Biochemist: The target is TusA, a sulfurtransferase from Pseudomonadota. Where does our antibody Fv sit on it?

Structural biologist: On a helix bearing leucines and basic side chains, and on the loop just before it. All structures and binding changes here are computed, not measured.

Biochemist: The target sequence is: MTEHLLDARGLTCPLPILRARKQLKLLEAGQCLTVLATDPSARRDFPSFCAQTGQRLVEESCDADGVLRFVIEKGA

The starting Fv, numbered sequentially along each chain, is: VH: QVQLVQSGAEVAKPGTSVKLSCKASGYTLDDYLIQWVKQRPGQGLEWIGTIFPEDGYIGYAQKFQGKATLTADKSSKTVYMHLSSLASEDSAVYYCARSSIYGDLSFDYWGQGTSVTVSS VL: DIVMTQSHLSMSTSLGDPVSITCKASQDIRSALAWYQQKPGQSPRRLIYSASSRDIGVPDRFTGSGAGTDFTFTISSVQAEDLAVYYCQQAYKMPLTFGGGTKLEIK

Folding the sequences together gives this model.
């Protein structure tokens, strides 16, 4: 049971990022947070957030319903 | 009992600056945005910007870029708004209010407001 | 920016009568709409959030409805203490924007 999930569907900037930051603070390095989002801004915001904060963006995908999925590995 | 207590009324000369404060009590800051709103006499409400004191996120309405600067001091549970280059159109009541990051972006508690008067 | 329009600047009503105030968003904001009451000389007070959820301590006569772009705030039986300006606000995305306000007056 190592999966951590943030369901941020229906939320808009800045809420998905702020909630993700809060959850990542509780994780140890190497643990992953999965984020679900529907705000188009998330496509830019999560890669930028990971680059700026030293987190690794392991996965970025979009399903048939337009739901964005990000898998973020907590950095050191 | 959640409270947002704002600093007292300001009278300032044109071209100067003022720093307003908003002190939070009765809750922990770490899950809340502080919003700032302007209301000119007899006018409606105008959003200035927001700050997330927990990690320093700040967003401004375009109109207030360069006019307003938001800062926070987590240890004193206080948020500040600096208004620069004051002009007559800056005369208004300024409110702080809060939003939960686990809700929508509406404002559940408001400060009492701070009146700023820019004397001619 | 999402423009919020309250089509009436003021409305007159009689004590005990219902009144409805409308608010239109320039784009779909889902149900992310709040209604505020501002009495003279006071701070705004949130009455309704998420279009239809009543805040704690708000009397049952205040209701909100709508979704998408069209929203309505209703006072089922106007009381003297309801004399105020009512603002809608989209709480959907930044920049946050308010309607122009509707002043409620009693005939």
């Amino acid at each position: 049971m190592t999966e951590h999930l943030l369901d941020a569907r229906g939320l808009t900037c800045p809420l998905p990022i702020l909630r993700a930051r809060k959850q990542l603070k509780l994780l140890e390095a190497g643990q992953c947070l999965t984020v679900l989002a529907t705000d188009p801004s998330a496509r830019r915001d999560f890669p930028s957030f990971c680059a700026q904060t030293g987190q690794r963006l392991v996965e970025e995908s979009c399903d048939a319903d337009g739901v964005l999925r990000f898998v973020i590995e907590k950095g050191a | 009992q959640v409270q947002l207590v704002q600093s007292g009324a300001e009278v300032a000369k044109p071209g100067t600056s003022v720093k307003l404060s908003c002190k939070a009590s009765g809750y922990t800051l770490d899950d809340y945005l502080i919003q700032w709103v302007k209301q000119r006499p007899g006018q409606g409400l105008e959003w200035i910007g927001t700050i997330f004191p927990e990690d320093g996120y700040i967003g401004y309405a375009q109109k207030f870029q360069g006019k307003a600067t938001l800062t926070a001091d987590k240890s004193s549970k206080t948020v500040y708004m600096h208004l620069s280059s004051l002009a007559s159109e800056d005369s208004a009541v300024y409110y702080c209010a809060r939003s939960s990051i686990y809700g929508d972006l509406s404002f559940d508690y408001w400060g009492q407001g701070t009146s700023v008067t820019v004397s001619s | 920016d999402i423009v919020m329009t309250q089509s009436h600047l003021s409305m007159s009503t009689s004590l005990g009568d219902p009144v409805s105030i409308t608010c239109k968003a320039s784009q779909d904001i889902r149900s992310a709409l709040a209604w505020y009451q501002q009495k003279p000389g006071q701070s705004p007070r949130r009455l309704i959030y998420s279009a239809s959820s009543r805040d704690i301590g708000v009397p049952d006569r205040f209701t909100g409805s709508g979704a998408g772009t069209d929203f309505t705030f209703t006072i089922s039986s106007v009381q003297a203490e309801d004399l105020a300006v009512y603002y809608c606000q989209q709480a959907y995305k930044m920049p946050l924007t308010f309607g122009g306000g509707t002043k409620l007056e009693i005939k």

The first design makes heavy-chain F52D, where Phe52 rests against target Leu18. What happens?

Structural biologist: Predicted affinity decreases. Asp52 hardly reaches the leucine, and a short, charged side chain is probably poor cover for that hydrophobic surface.

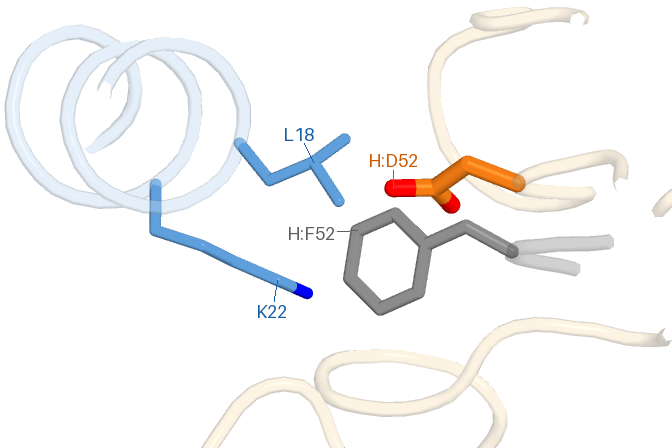
Heavy-chain F52D near target Leu18 and Lys22, with the old side chain gray, the new one orange and target residues blue. Each close-up shows one of several predicted models, with close polar atoms joined by dashes; the text follows the consensus of the predictions, so the two can differ.

Biochemist: What about heavy-chain D55K with I101W? Asp55 forms a salt bridge with target Arg21, while Ile101 touches target Leu18 and makes a backbone hydrogen bond to target Arg19.

Structural biologist: That is a large predicted loss, with no reliable pose. Charge repulsion or tryptophan's bulk could be responsible.

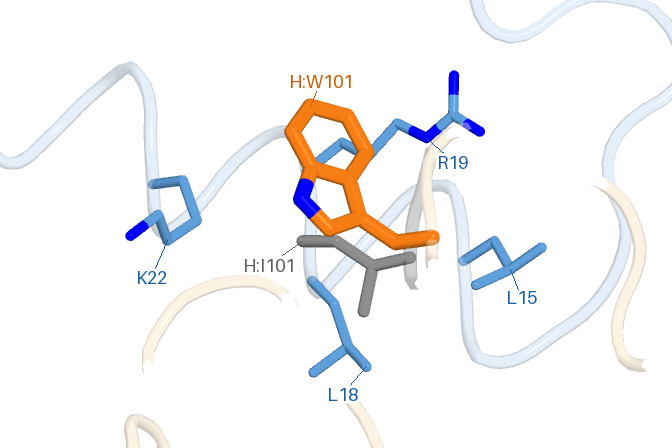
Heavy-chain I101W, laid onto the earlier design's pose, with target Leu18 and Arg19.

Biochemist: And heavy-chain I101Q alone, at that same contact with target Leu18 and Arg19?

Structural biologist: It is disfavored by the calculation. Gln101 still reaches both, but heavy-chain Leu105 leaves target Leu15 and heavy-chain Asp30 leaves target Lys22. A flexible, polar side chain may seat the loop less well.

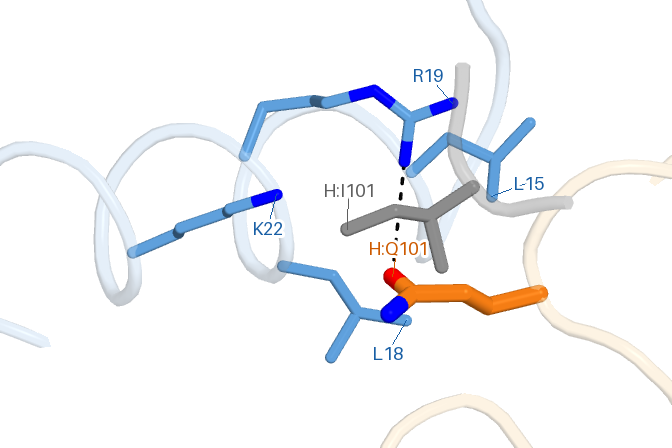
Heavy-chain I101Q among target Leu15, Leu18, Arg19 and Lys22.

Biochemist: Heavy-chain Leu33 also lies against target Leu18. How does L33R fare?

Structural biologist: Computed binding goes down sharply, and the pose becomes uncertain. Arginine presumably brings an unwelcome charge to a hydrophobic spot on an already positive face.

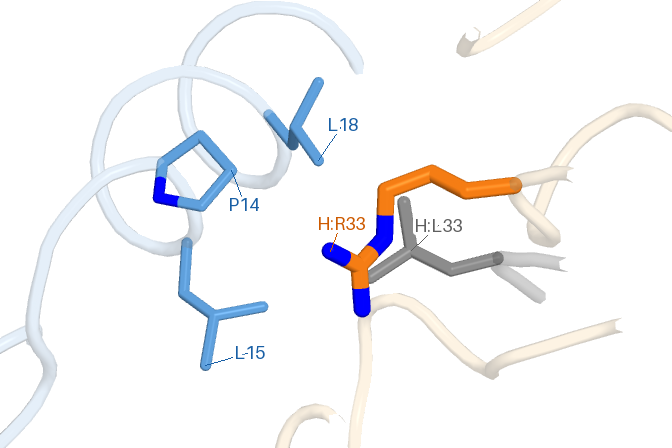
Heavy-chain L33R beside target Pro14, Leu15 and Leu18.

Biochemist: Heavy-chain Tyr102 leans on target Arg19. What does Y102E do?

Structural biologist: Predicted affinity increases, making this the running best. Glu102 forms a salt bridge with target Lys22, which heavy-chain Asp30 releases. Both Glu102 and neighboring Gly103 make backbone hydrogen bonds to target Arg19. An acid seems well matched to this basic stretch.

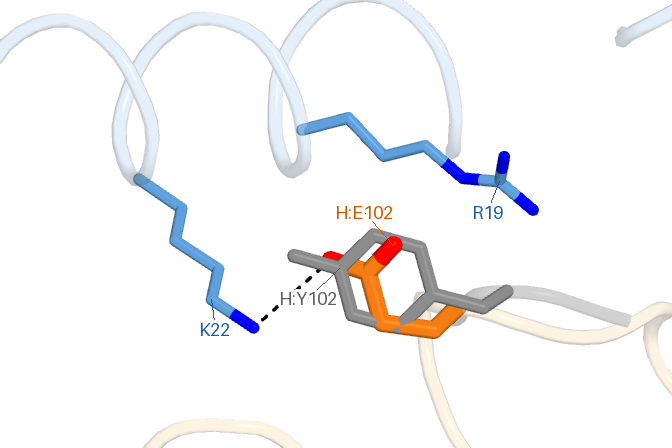
Heavy-chain Y102E with target Arg19 and Lys22.

Biochemist: Now take heavy-chain E54D with L105F. Glu54 pairs with target Lys25, and Leu105 contacts target Leu15.

Structural biologist: The design is superior by the score and becomes the running best. Asp54 bridges to target Arg21 as well as Lys25, and Phe105 covers target Pro14 along with Leu15. Better charge pairing or broader packing could each contribute.

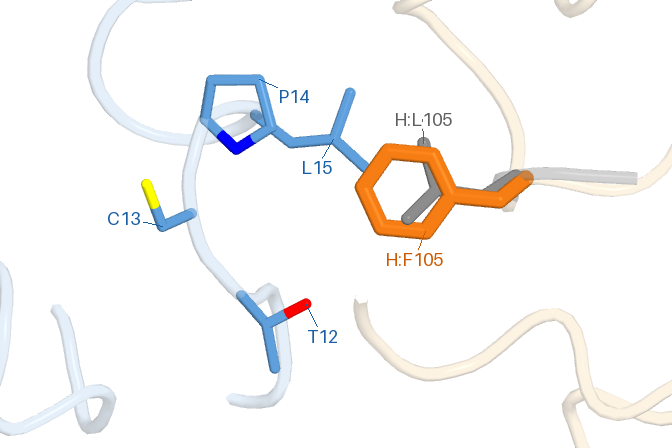
Heavy-chain L105F near target Pro14 and Leu15.

Biochemist: Then heavy-chain F52H with D55S? Phe52 sits on target Leu18, and Asp55 has its salt bridge to target Arg21.

Structural biologist: The pair gives a predicted gain and joins the running best. His52 keeps a ring on the leucine, Ser55 touches the arginine without a salt bridge, and heavy-chain Asp30 picks up target Lys25. Perhaps Asp54 makes the neighboring acid redundant, but neither replacement can be credited alone.

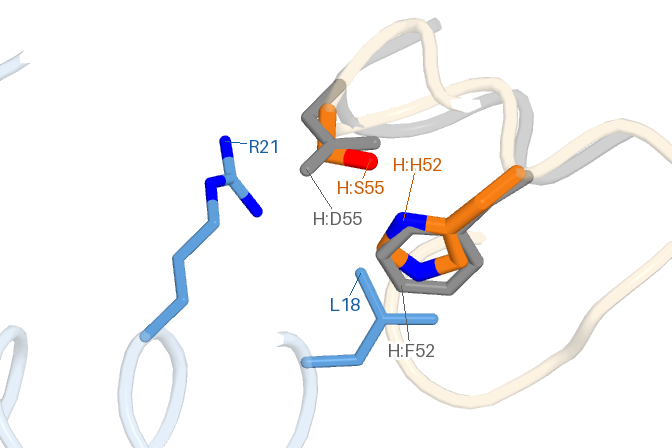
Heavy-chain F52H and D55S with target Leu18 and Arg21.

Biochemist: Consider heavy-chain I101W with light-chain Y92L. Ile101 holds target Leu18 and Arg19, while Tyr92 touches target Thr12 and makes a backbone hydrogen bond to it.

Structural biologist: This is strongly disfavored by the calculation. Leu92 has no lasting contact. Trp101 lies across target Leu18, Arg19 and Lys22, but the backbone bonds from heavy-chain 101 and 102 to Arg19 disappear. The large ring may displace the loop, though either replacement could hurt.

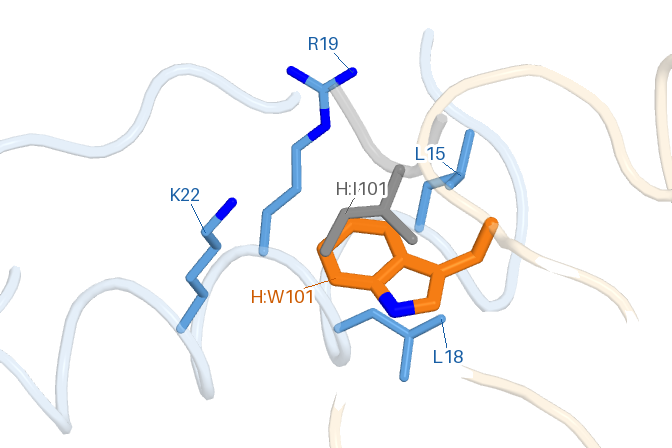
Heavy-chain I101W among target Leu15, Leu18, Arg19 and Lys22.

Biochemist: Heavy-chain Asp54 engages target Arg21 and Lys25. What follows from D54F?

Structural biologist: Predicted affinity is essentially unchanged, so the running best stands. Phe54 only grazes target Arg21, but heavy-chain Asp30 now pairs with that arginine, possibly compensating.

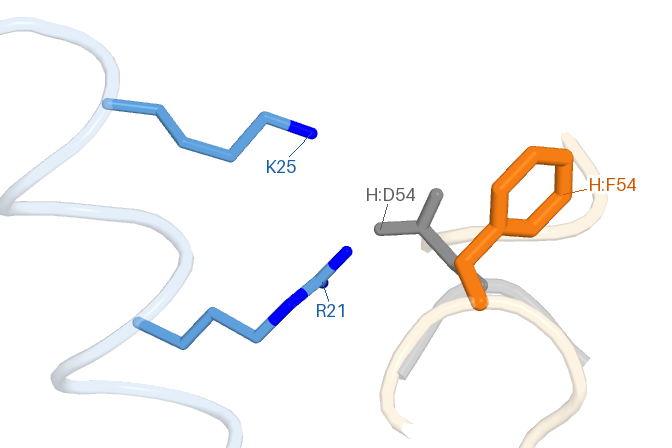
Heavy-chain D54F near target Arg21 and Lys25.

Biochemist: Suppose that same acid changes through heavy-chain D54R, alongside Y57V, where Tyr57 rests on target Pro14.

Structural biologist: Computed binding goes down. Val57 touches target Pro14 and Leu18, while Arg54 sits close to target Arg21. Repulsion between the arginines is plausible, although the lost ring may matter too.

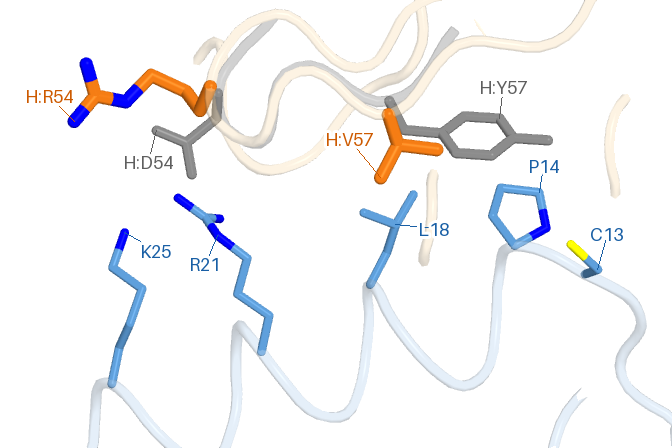
Heavy-chain D54R and Y57V with target Pro14, Leu18, Arg21 and Lys25.

Biochemist: How about heavy-chain I101L with F105R? Ile101 contacts target Leu18 and Arg19, and Phe105 covers target Pro14 and Leu15.

Structural biologist: The design is far inferior by the score. Leu101 preserves the isoleucine's contacts. Arg105 stays on target Leu15 and hydrogen-bonds to target Thr12 and the Cys13 backbone, but leaves Pro14. I suspect those bonds fail to repay burying a charge, though the replacements aren't separated.

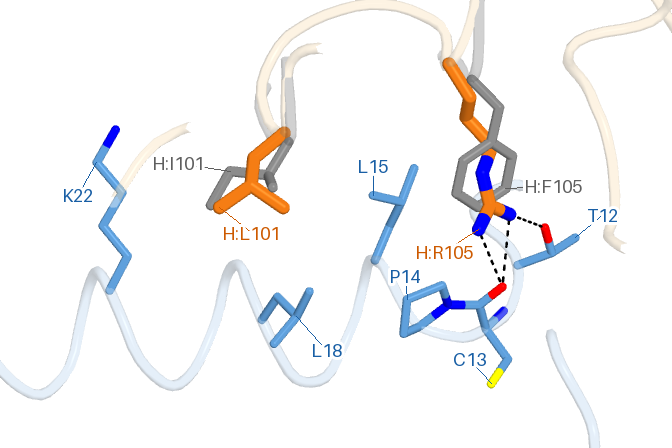
Heavy-chain I101L and F105R with target Thr12, Cys13, Pro14, Leu15 and Leu18.

Biochemist: And heavy-chain Y57F, in the ring that rests on target Pro14?

Structural biologist: Computed binding holds about level, and the tyrosine stays. Phe57 touches target Cys13 and Pro14, suggesting that the hydroxyl adds little.

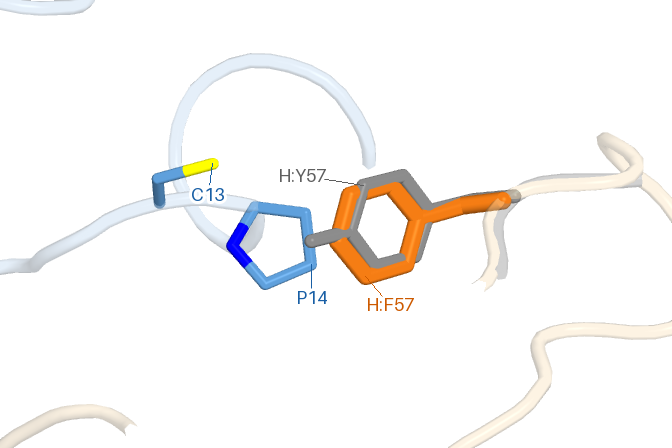
Heavy-chain Y57F beside target Cys13 and Pro14.

Biochemist: Next is heavy-chain D30Y with L33F. Asp30 pairs with target Lys25, and Leu33 meets target Leu18.

Structural biologist: There is no clear predicted gain or loss, so neither is kept. Tyr30 makes no stable contact, while Phe33 spreads over target Pro14, Leu15 and Leu18. The effects could be small or could cancel.

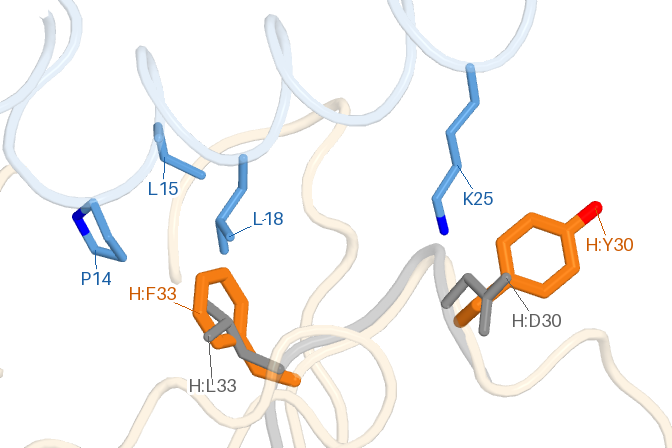
Heavy-chain D30Y and L33F with target Pro14, Leu15, Leu18 and Lys25.

Biochemist: What if heavy-chain L33F, at target Leu18, comes with light-chain R30K instead? Arg30 just brushes target Gly10.

Structural biologist: Predicted affinity again stays about the same, leaving the running best in place. Lys30 finds no steady partner, Phe33 spreads as before, and heavy-chain Asp30 loses target Lys25. The ring seems tolerated, without evident benefit.

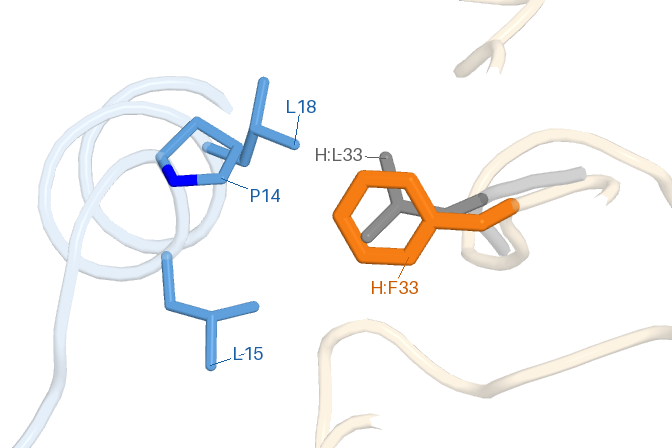
Heavy-chain L33F against target Pro14, Leu15 and Leu18.

Biochemist: Heavy-chain His52 touches target Leu18, and Phe105 spans target Pro14 and Leu15. What about H52Y with F105L?

Structural biologist: The result is a predicted loss. Tyr52 still meets the leucine, but Leu105 gives up target Pro14, which heavy-chain Leu33 now touches. Thinner packing at 105 may be the cost, or tyrosine may fit less well.

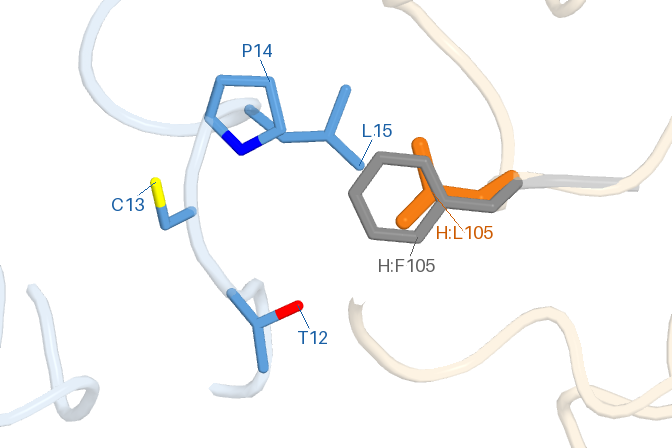
Heavy-chain F105L near target Pro14 and Leu15.

Biochemist: And heavy-chain S55D with E102Q? Ser55 touches target Arg21, while Glu102 bonds to target Arg19 and Lys22.

Structural biologist: Predicted affinity decreases. Asp55 regains its salt bridge, but heavy-chain Asp54 loses a backbone hydrogen bond to target Arg21. Gln102 keeps the Arg19 bond and loses the Lys22 salt bridge, which heavy-chain Asp30 takes up. An acid appears more useful at 102 than at 55.

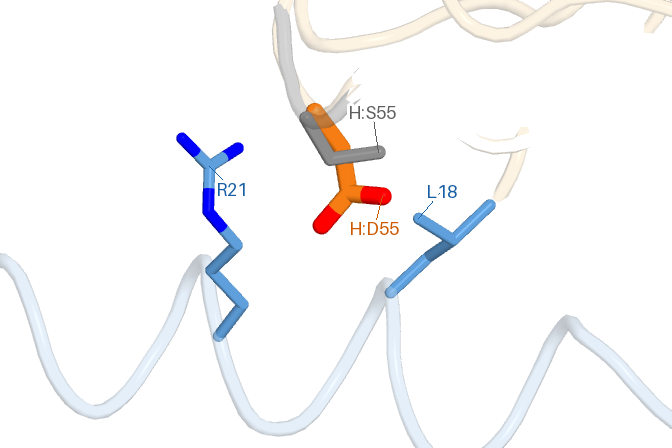
Heavy-chain S55D with target Leu18 and Arg21.

Biochemist: What of heavy-chain I101Y with light-chain K93L? Ile101 contacts target Leu18 and Arg19, and Lys93 lies on target Thr12.

Structural biologist: Computed binding goes down steeply. Leu93 scarcely reaches the threonine. Tyr101 touches target Leu15 and Leu18, but heavy-chain 101 through 103 lose their backbone bonds to target Arg19. The resemblance to tryptophan suggests a problem with bulk, though neither ring appears without another replacement.

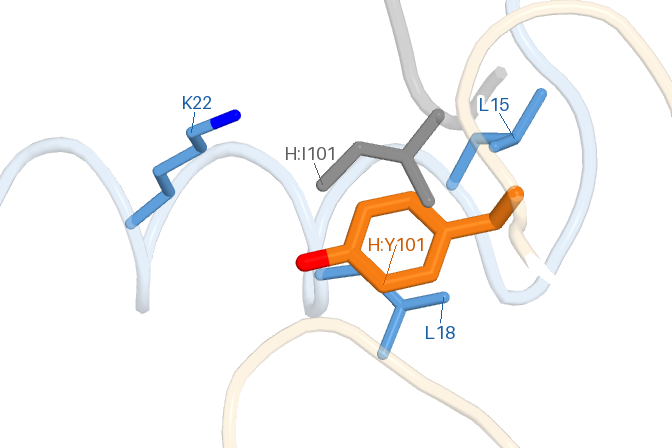
Heavy-chain I101Y with target Leu15, Leu18 and Lys22.

Biochemist: Which design is best overall?

Structural biologist: The one carrying heavy-chain F52H, E54D, D55S, Y102E and L105F. It is far superior to the start by the score, with a confidently modelled interface.

Its sequence is: VH: QVQLVQSGAEVAKPGTSVKLSCKASGYTLDDYLIQWVKQRPGQGLEWIGTIHPDSGYIGYAQKFQGKATLTADKSSKTVYMHLSSLASEDSAVYYCARSSIEGDFSFDYWGQGTSVTVSS VL: DIVMTQSHLSMSTSLGDPVSITCKASQDIRSALAWYQQKPGQSPRRLIYSASSRDIGVPDRFTGSGAGTDFTFTISSVQAEDLAVYYCQQAYKMPLTFGGGTKLEIK

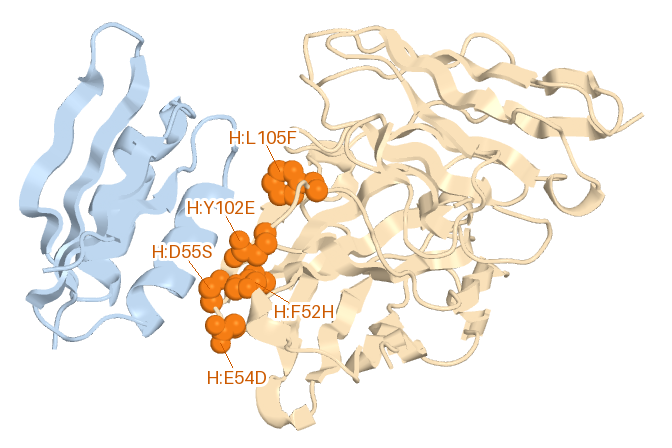
The final complex, with the target pale blue, the binder pale orange and side chains that differ from the start as orange spheres.

Biochemist: So what does this target want from a binder?

Structural biologist: The predictions favor a hydrophobic center bordered by acids. Target Pro14, Leu15 and Leu18 take uncharged cover from the heavy chain: leucine or phenylalanine at 33, a ring such as histidine at 52, aromatics at 57 and 105, and isoleucine at 101. Heavy-chain 101 through 103 hold target Arg19 through backbone hydrogen bonds, while light-chain Tyr92, Lys93 and Met94 line target Thr12 and Pro14.

For target Arg21, Lys22 and Lys25, the favored arrangement has heavy-chain Glu102, supported by Asp31 and the more replaceable Asp30 and Asp54, with a small serine at 55. The calculations argue against charge in the hydrophobic center, positive side chains facing the basic helix, and glutamine or large rings at heavy-chain 101, although several of those warnings rest on paired replacements.